Tuning a minibinder against a GGDEF domain

A tyrosine, with its broad ring and hydrogen-bonding tip, is the most distinctive residue of this site on a GGDEF domain-containing protein from Thomasclavelia ramosa. The structures and binding effects described here were all computed, and none was measured.

Target sequence: MLKRADYDSLTGLYNRRKLTEEIKGYLKAQSEFGLAILDIDDFKKINDTYGHPIGDIILKEIGQILRDNLGEYLVGRLGGDEFVILIENVQIINIVIQKLELTCNQIAKIKIEEHPDIVVTCSCGLAVAPKDGETVAELYKAADSALYIAKSLGKNKLAKF

Starting binder sequence: MSKEEKEKLARAIMLLLIYHDSKLIDKEFEKEVFEGIKKGNVNEEKLIKIGKLVHKYQKEKPELSEEDKEKLAKEIFKVVEEEN

Predicted complex (target, then binder):
Amino acid sequence: MLKRADYDSLTGLYNRRKLTEEIKGYLKAQSEFGLAILDIDDFKKINDTYGHPIGDIILKEIGQILRDNLGEYLVGRLGGDEFVILIENVQIINIVIQKLELTCNQIAKIKIEEHPDIVVTCSCGLAVAPKDGETVAELYKAADSALYIAKSLGKNKLAKF
Amino acid sequence: MSKEEKEKLARAIMLLLIYHDSKLIDKEFEKEVFEGIKKGNVNEEKLIKIGKLVHKYQKEKPELSEEDKEKLAKEIFKVVEEEN
Repeated sequence: MLKRADYDSLTGLYNRRKLTEEIKGYLKAQSEFGLAILDIDDFKKINDTYGHPIGDIILKEIGQILRDNLGEYLVGRLGGDEFVILIENVQIINIVIQKLELTCNQIAKIKIEEHPDIVVTCSCGLAVAPKDGETVAELYKAADSALYIAKSLGKNKLAKF
Repeated sequence: MSKEEKEKLARAIMLLLIYHDSKLIDKEFEKEVFEGIKKGNVNEEKLIKIGKLVHKYQKEKPELSEEDKEKLAKEIFKVVEEEN
């Protein structure tokens, strides 16, 4: 049934092990694919201020938005506040960028009933294999670098490597 | 921004991009570099170019020597100096 070792128990998205397995498979097949890392801005501060149960609600809400908007792609959670989207067809990368930007806009509209003052935003970094990396480590590093650049420019945005 | 300030900024950006995942970068240094990026008008296009330079060096070696970092910092400085 749904008790597979492939899923994150909190969000129901794929977990780190499954994501890594799929990335390795794409690289071995010499496929062209995209890797996007989405990260919740200031998530530690949210948890410190409002408590972990509120942080868990936010993670669940983001997981649902990701499934609704990007469910045709492989979507997972690495742990903490990081999510990964694998885009198997790079020919549509500009369409996927638009979907990611709309998804981030929808995440920014999350309302937590008991705490209407909470503002949730995400930053996203996108890289493409094999152009930006030929190993899991290289590709992840490229996407992570783009993510960090997005955060350095004010957060709540997407950067492509 | 003086030439000396741009050189320091270039090296600071390099260190952030190499080490941001580690405990070697404290929050106050990070804030100062982010402020320097704004003051120096280092836009997204330049930061991506710099990120690609760092990535290229890290792909060639898992650990960069001090000589590698000095060479990389000079290349980054040239990007920081470019007209927007």

That tyrosine, the target's Y148, met L16 from the binder's first helix, H20 from a loop, and E30 and F34 from the second helix. The binder's third helix ran across the target's L153, I149 and F161 toward K141 and E138. Every swap below was in the 84-residue binder, and residues numbered above 100 belong to the target.

Round 1. L24K, E44Q and H55F together improved predicted binding, and this variant became the running best. Loop position 24 had no lasting target contact either way. Q44 gave up a salt bridge to K157 but kept L153 and reached A159. F55 lost the histidine's hydrogen bond to the D132 backbone while still lying against E138, K141, A142 and F161. A phenyl ring may suit this patch of nonpolar groups and side-chain stems, though no swap was tested alone. Elsewhere, I48 reached A146, and Q58 touched and hydrogen-bonded to K141.

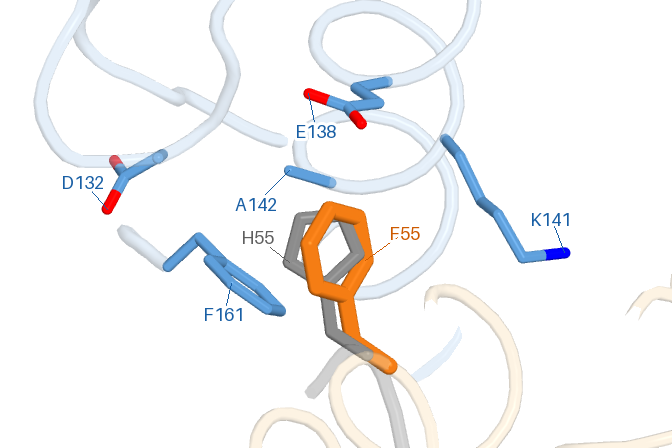
H55F beside D132, E138, K141, A142 and F161, with the old side chain gray, the new one orange and target residues blue. Throughout, dashed lines are the polar contacts of just the one model drawn; the text counts only contacts that most of the models share.

Round 2. E30Y, I48M and G51R gave a large predicted loss and were dropped. The variant could not be placed reliably on the target, so its contacts were unknown. E30 had hydrogen-bonded to Y148, and I48 had rested on A146, I149 and F161. G51 had only grazed S145, I149 and F161, but a glycine facing the target may leave too little room for arginine.

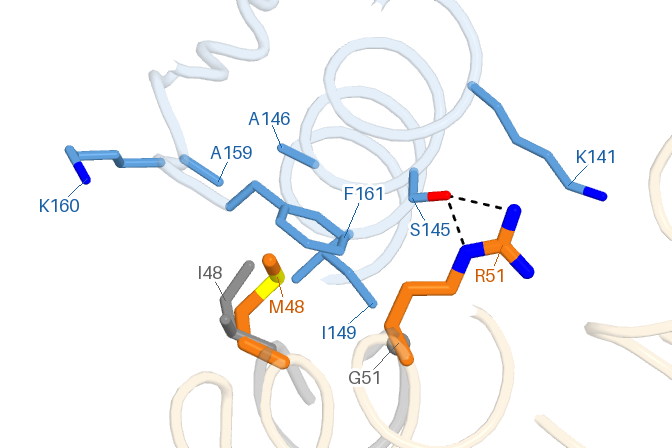
I48M and G51R near the target's S145, A146, I149 and F161.

Round 3. With L16Q and L47K, predicted binding was sharply reduced, and the running best stood. The binder shifted: Q16 left Y148 for S152, while K47 lost I149 and kept L153. Both made backbone hydrogen bonds, and the binder's I13 and L17 found new contacts, but E30 and F34 came off Y148. The new polar bonds apparently could not replace the fit of two leucines.

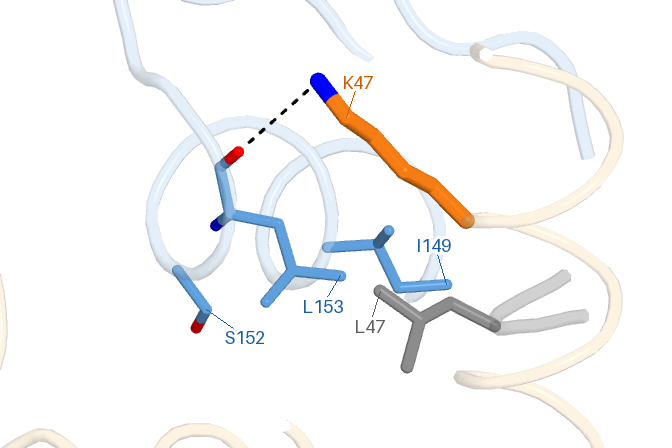
L47K with the target's I149, S152 and L153.

Round 4. D21N with L47W was predicted to be very harmful and was discarded. N21 removed a negative charge near D144 and only brushed K141. W47 kept I149 and L153 and added contact with S152, including a hydrogen bond. Both looked reasonable locally, yet I48 lost A146 and Q58 lost K141. The bulky indole may have disturbed the seating of the third helix.

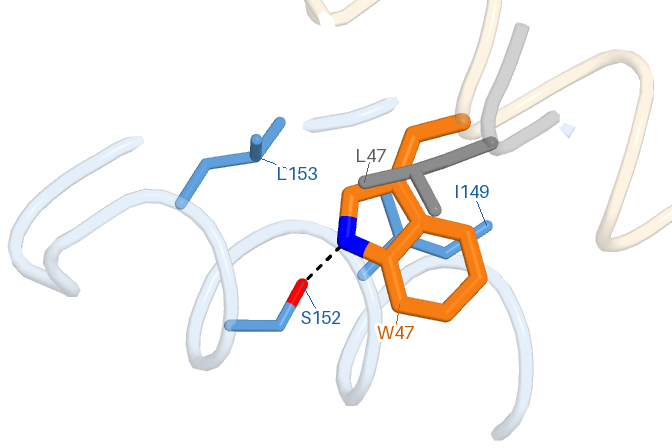
L47W against the target's I149, S152 and L153.

Round 5. Q44E, F55H and Q58K produced a predicted loss and were not kept. The first two restored the starting residues, along with the K157 salt bridge and the bond to the D132 backbone. However, contact with A159 went, I48 left A146, and K58 made no lasting contact. A lysine there would plausibly be repelled by K141, whose hydrogen bond the glutamine could accept.

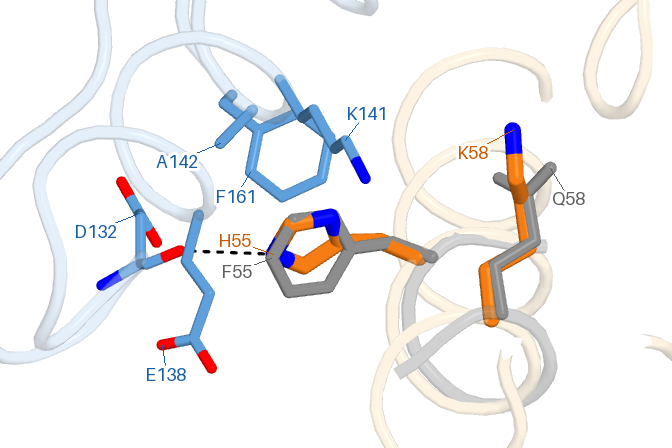
F55H and Q58K near the target's D132, E138, K141, A142 and F161.

Round 6. The variant with K52P, F55N and K59R was expected to be a much weaker binder and was set aside. No dependable pose emerged. K52 had touched F161, F55 had covered the adjoining patch, and K59 had formed a salt bridge with E138. Arginine preserved the charge, so likelier causes were proline disrupting the helix and asparagine covering less surface than the ring.

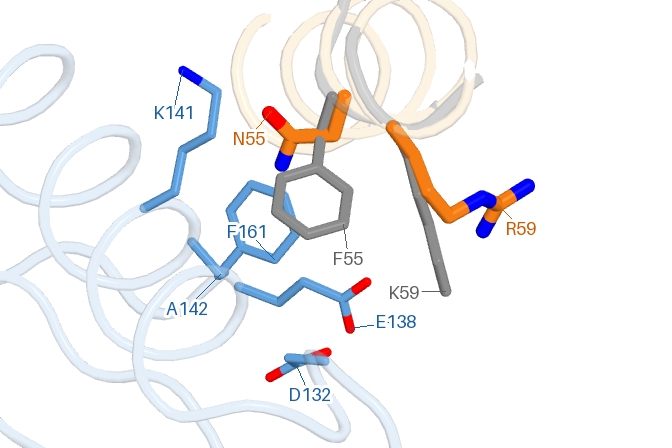
F55N and K59R laid onto the earlier design's pose, near E138, K141, A142 and F161.

Round 7. K23G and Y57R brought a predicted gain, and both joined the running best. Neither position held a lasting target contact before or after, and elsewhere L17 stopped touching Y148 and Q58 kept only its hydrogen bond to K141. The contacts did not explain the result. An effect on the binder's own shape was possible, since glycine lets a loop turn in ways other residues resist.

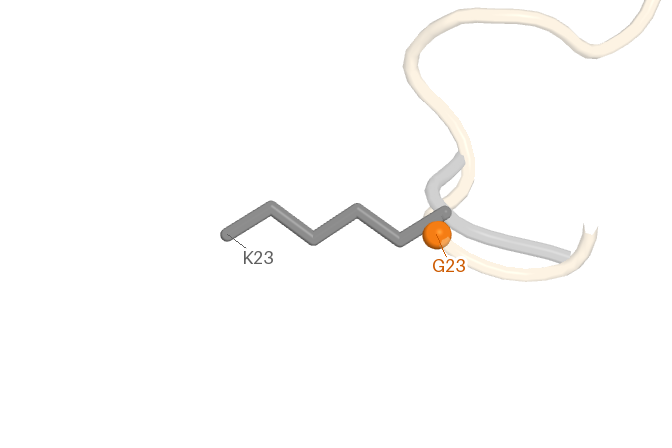
K23G, with no target residue close enough to be drawn.

Round 8. D21R and F34S greatly reduced predicted binding and were rejected. R21 replaced a like-charge encounter with salt bridges to the target's E82 and D144. S34 hydrogen-bonded to the S152 backbone but gave up the phenylalanine's packing on Y148 and S152. Losing that aromatic cover may have outweighed the better charge pairing.

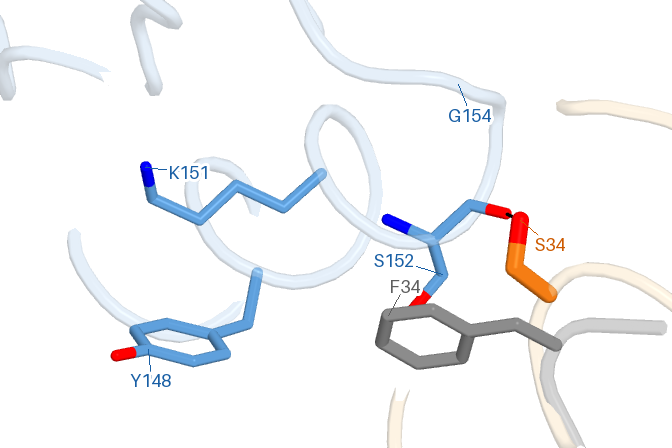
F34S near the target's Y148, K151 and S152.

Round 9. L16V plus I48Y was predicted to be strongly harmful, leaving the running best in place. The binder's position became uncertain. Valine may have been too short to reach Y148 as leucine had, and tyrosine may have fitted poorly where isoleucine lay among A146, I149 and F161.

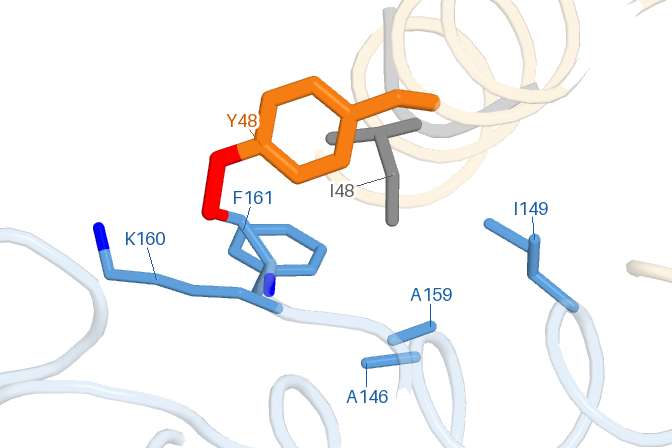
I48Y among the target's A146, I149, A159 and F161.

Round 10. F34N and F55E caused a large predicted loss, and neither was retained. There was no trustworthy pose to inspect. The swaps removed the rings from both Y148 and the A142 and F161 patch, probably sacrificing nonpolar packing in two places. E55 would also have brought a negative charge near E138.

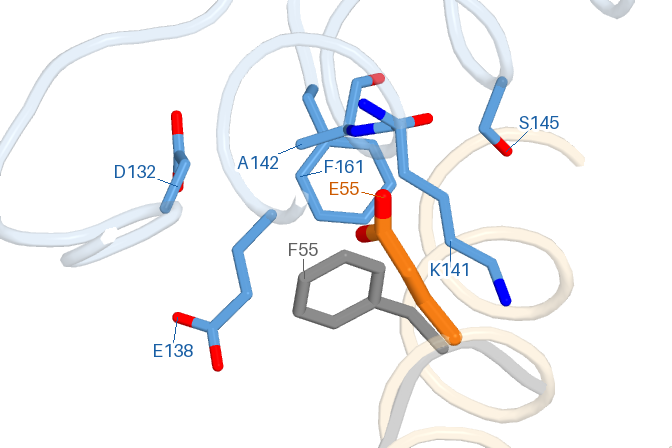
F55E laid onto the earlier design's pose, near E138, K141, A142 and F161.

Round 11. H20L, Q44W and I48Q made for a far weaker predicted binder, which was dropped. Its placement was unresolved. Leucine could not have repeated H20's hydrogen bond to D144, tryptophan added bulk beside L153 and A159, and glutamine put a polar group into I48's nonpolar seat. Any of these could have contributed.

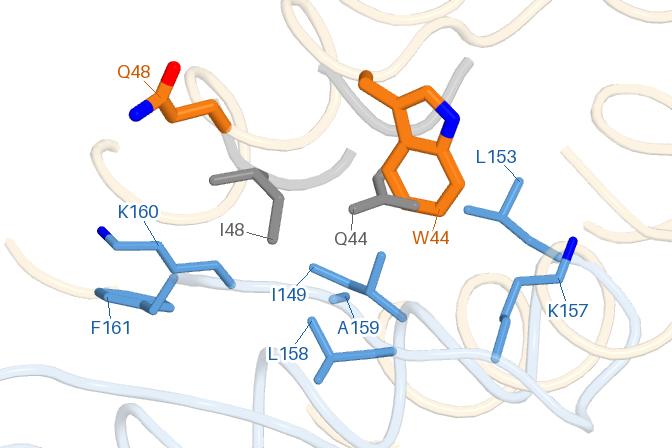
Q44W and I48Q laid onto the earlier design's pose, near I149, L153, A159 and F161.

Round 12. Under Q44V and K59Y, predicted binding fell steeply, so the running best stayed. No convincing complex was modelled. Tyrosine could not have kept K59's salt bridge to E138, and valine, shorter and less suited to a helix, may not have spanned L153 and A159 as glutamine had.

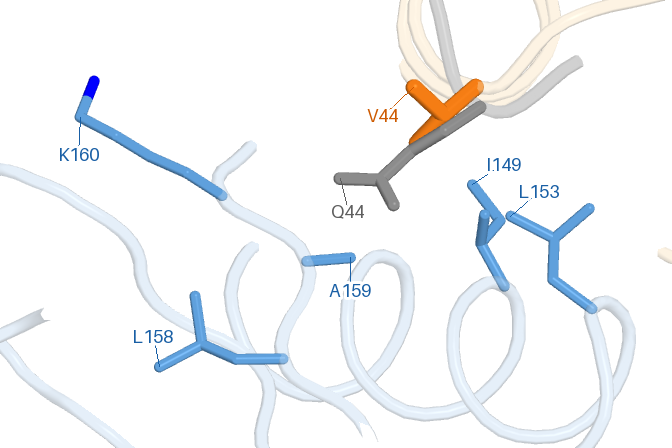
Q44V beside the target's L153, L158 and A159.

Round 13. H20R, Q44E and Q58K were together predicted to be very harmful and were not adopted. R20 stayed on Y148 and turned the hydrogen bond with D144 into a salt bridge. E44 kept L153 and A159, this time without pairing with K157. K58 again lost K141, and K59 lost its packing on E138. Weakening at that end of the helix may have mattered, though these modest changes did not fully explain so large a drop.

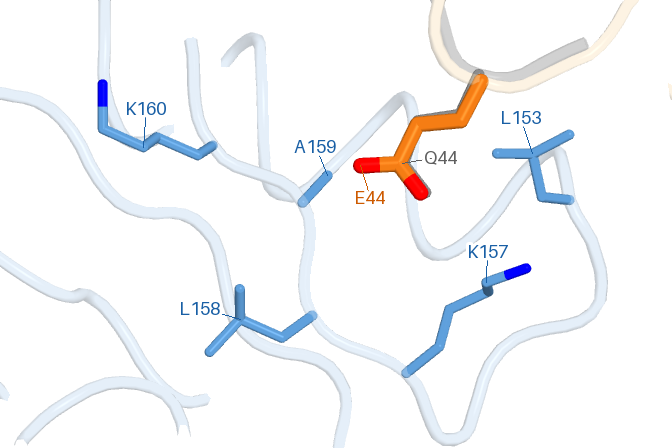
Q44E near the target's L153, K157 and A159.

Round 14. F34K, K39F and Q58K led to a large predicted loss and were discarded. Position 39 had no lasting target contact in either form, and K58 once more let go of K141. K34 touched S152 but not Y148, and E30 lost its packing on that tyrosine too, although L17 regained contact. As with serine, the result suggested that Y148 was better served by a ring at position 34.

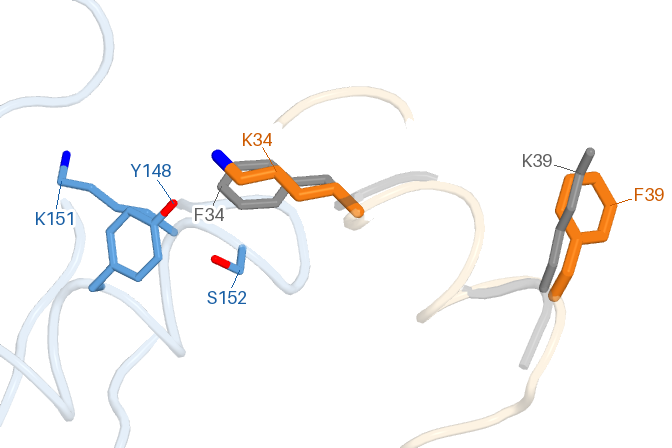
F34K and K39F, with the target's Y148, K151 and S152.

Round 15. With E30I, K52Y and K59I, the design was expected to bind much more weakly and was passed over. It had no reliable pose. Isoleucine could supply neither E30's hydrogen bond to Y148 nor K59's salt bridge to E138, which suggested a cost to stripping these polar contacts. Whether Y52 suited F161 remained unknown.

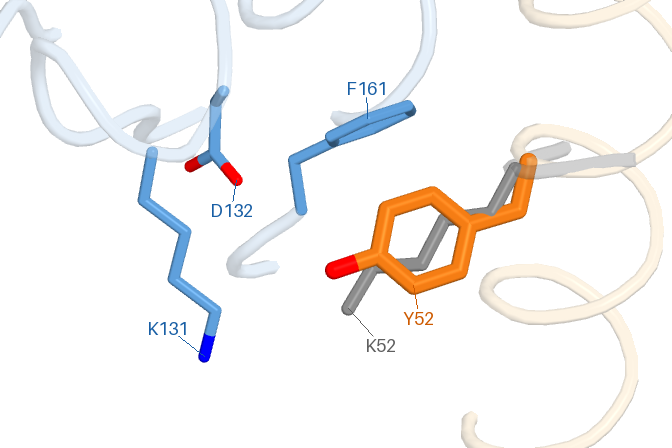
K52Y laid onto the earlier design's pose, near K131, D132 and F161.

Round 16. Q44I and L47K sharply reduced predicted binding, and both were dropped. The complex could not be modelled with confidence. Q44 had touched L153 and A159, and L47 had lain on I149 and L153. As in round 3, a charged lysine probably matched that greasy pair poorly, though the role of I44 could not be separated.

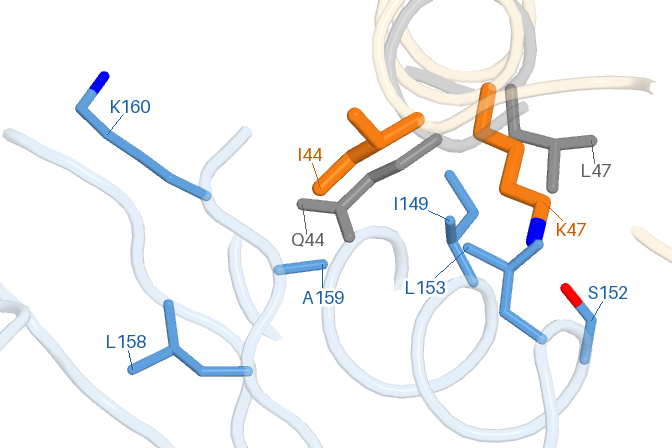
L47K and Q44I laid onto the earlier design's pose, near I149, L153 and A159.

Round 17. D21F, L47A and I48K were predicted to be highly harmful and were left out. No clear pose was found. F21 removed the like charge beside D144, but alanine shortened one side chain on I149 and lysine put a charge on the other, probably undoing the nonpolar centre of the interface.

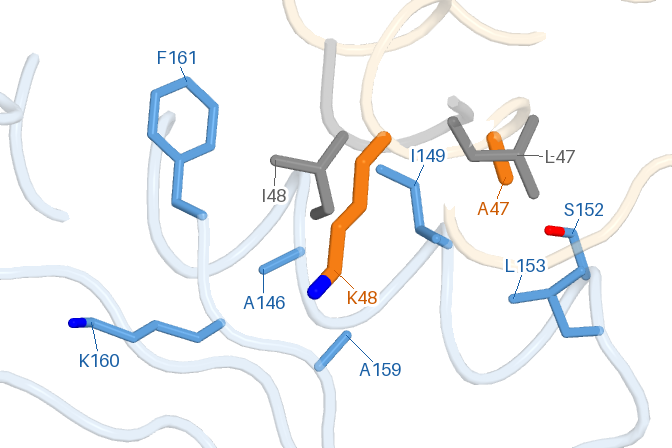
I48K and L47A near the target's A146, I149, L153 and F161.

The best design overall came from round 7 and carried K23G, L24K, E44Q, H55F and Y57R. Its predicted binding was greatly improved over the start, and its interface was modelled with confidence.

Final binder sequence: MSKEEKEKLARAIMLLLIYHDSGKIDKEFEKEVFEGIKKGNVNQEKLIKIGKLVFKRQKEKPELSEEDKEKLAKEIFKVVEEEN

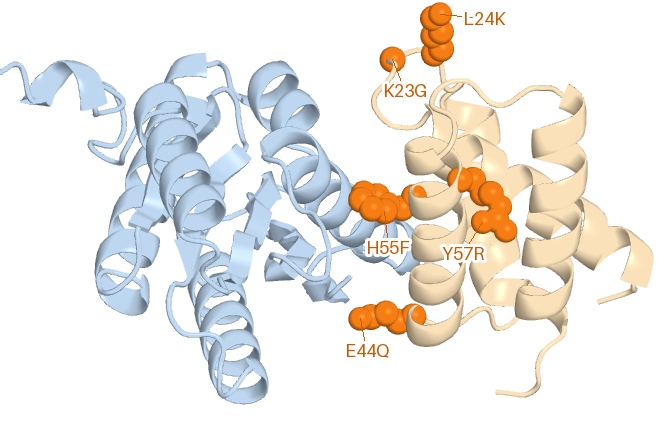
The whole final complex, with the target pale blue, the binder pale orange and side chains that differ from the start as orange spheres.

Because swaps always came in groups, what this target wants from a binder is an inference. The predictions favor surrounding Y148 with leucine at 16, phenylalanine at 34, a hydrogen-bonding glutamate at 30, and a histidine at 20 that also reaches D144. On the third helix, they favor medium-sized aliphatic side chains, L47 and I48, over I149, L153, A146 and F161, with little bulk at 51 and a ring at 55. At the edges, they favor Q44 on L153 and A159, K52 on F161, neutral Q58 for K141 and positive K59 for E138.

They weigh against polar, shortened or oversized replacements in the nonpolar centre, proline in the third helix, and lysine facing K141. No variant that removed the like charge at D21 came out ahead, though each carried other swaps. Above all, the predictions favor keeping existing packing over trading it for a new hydrogen bond or salt bridge.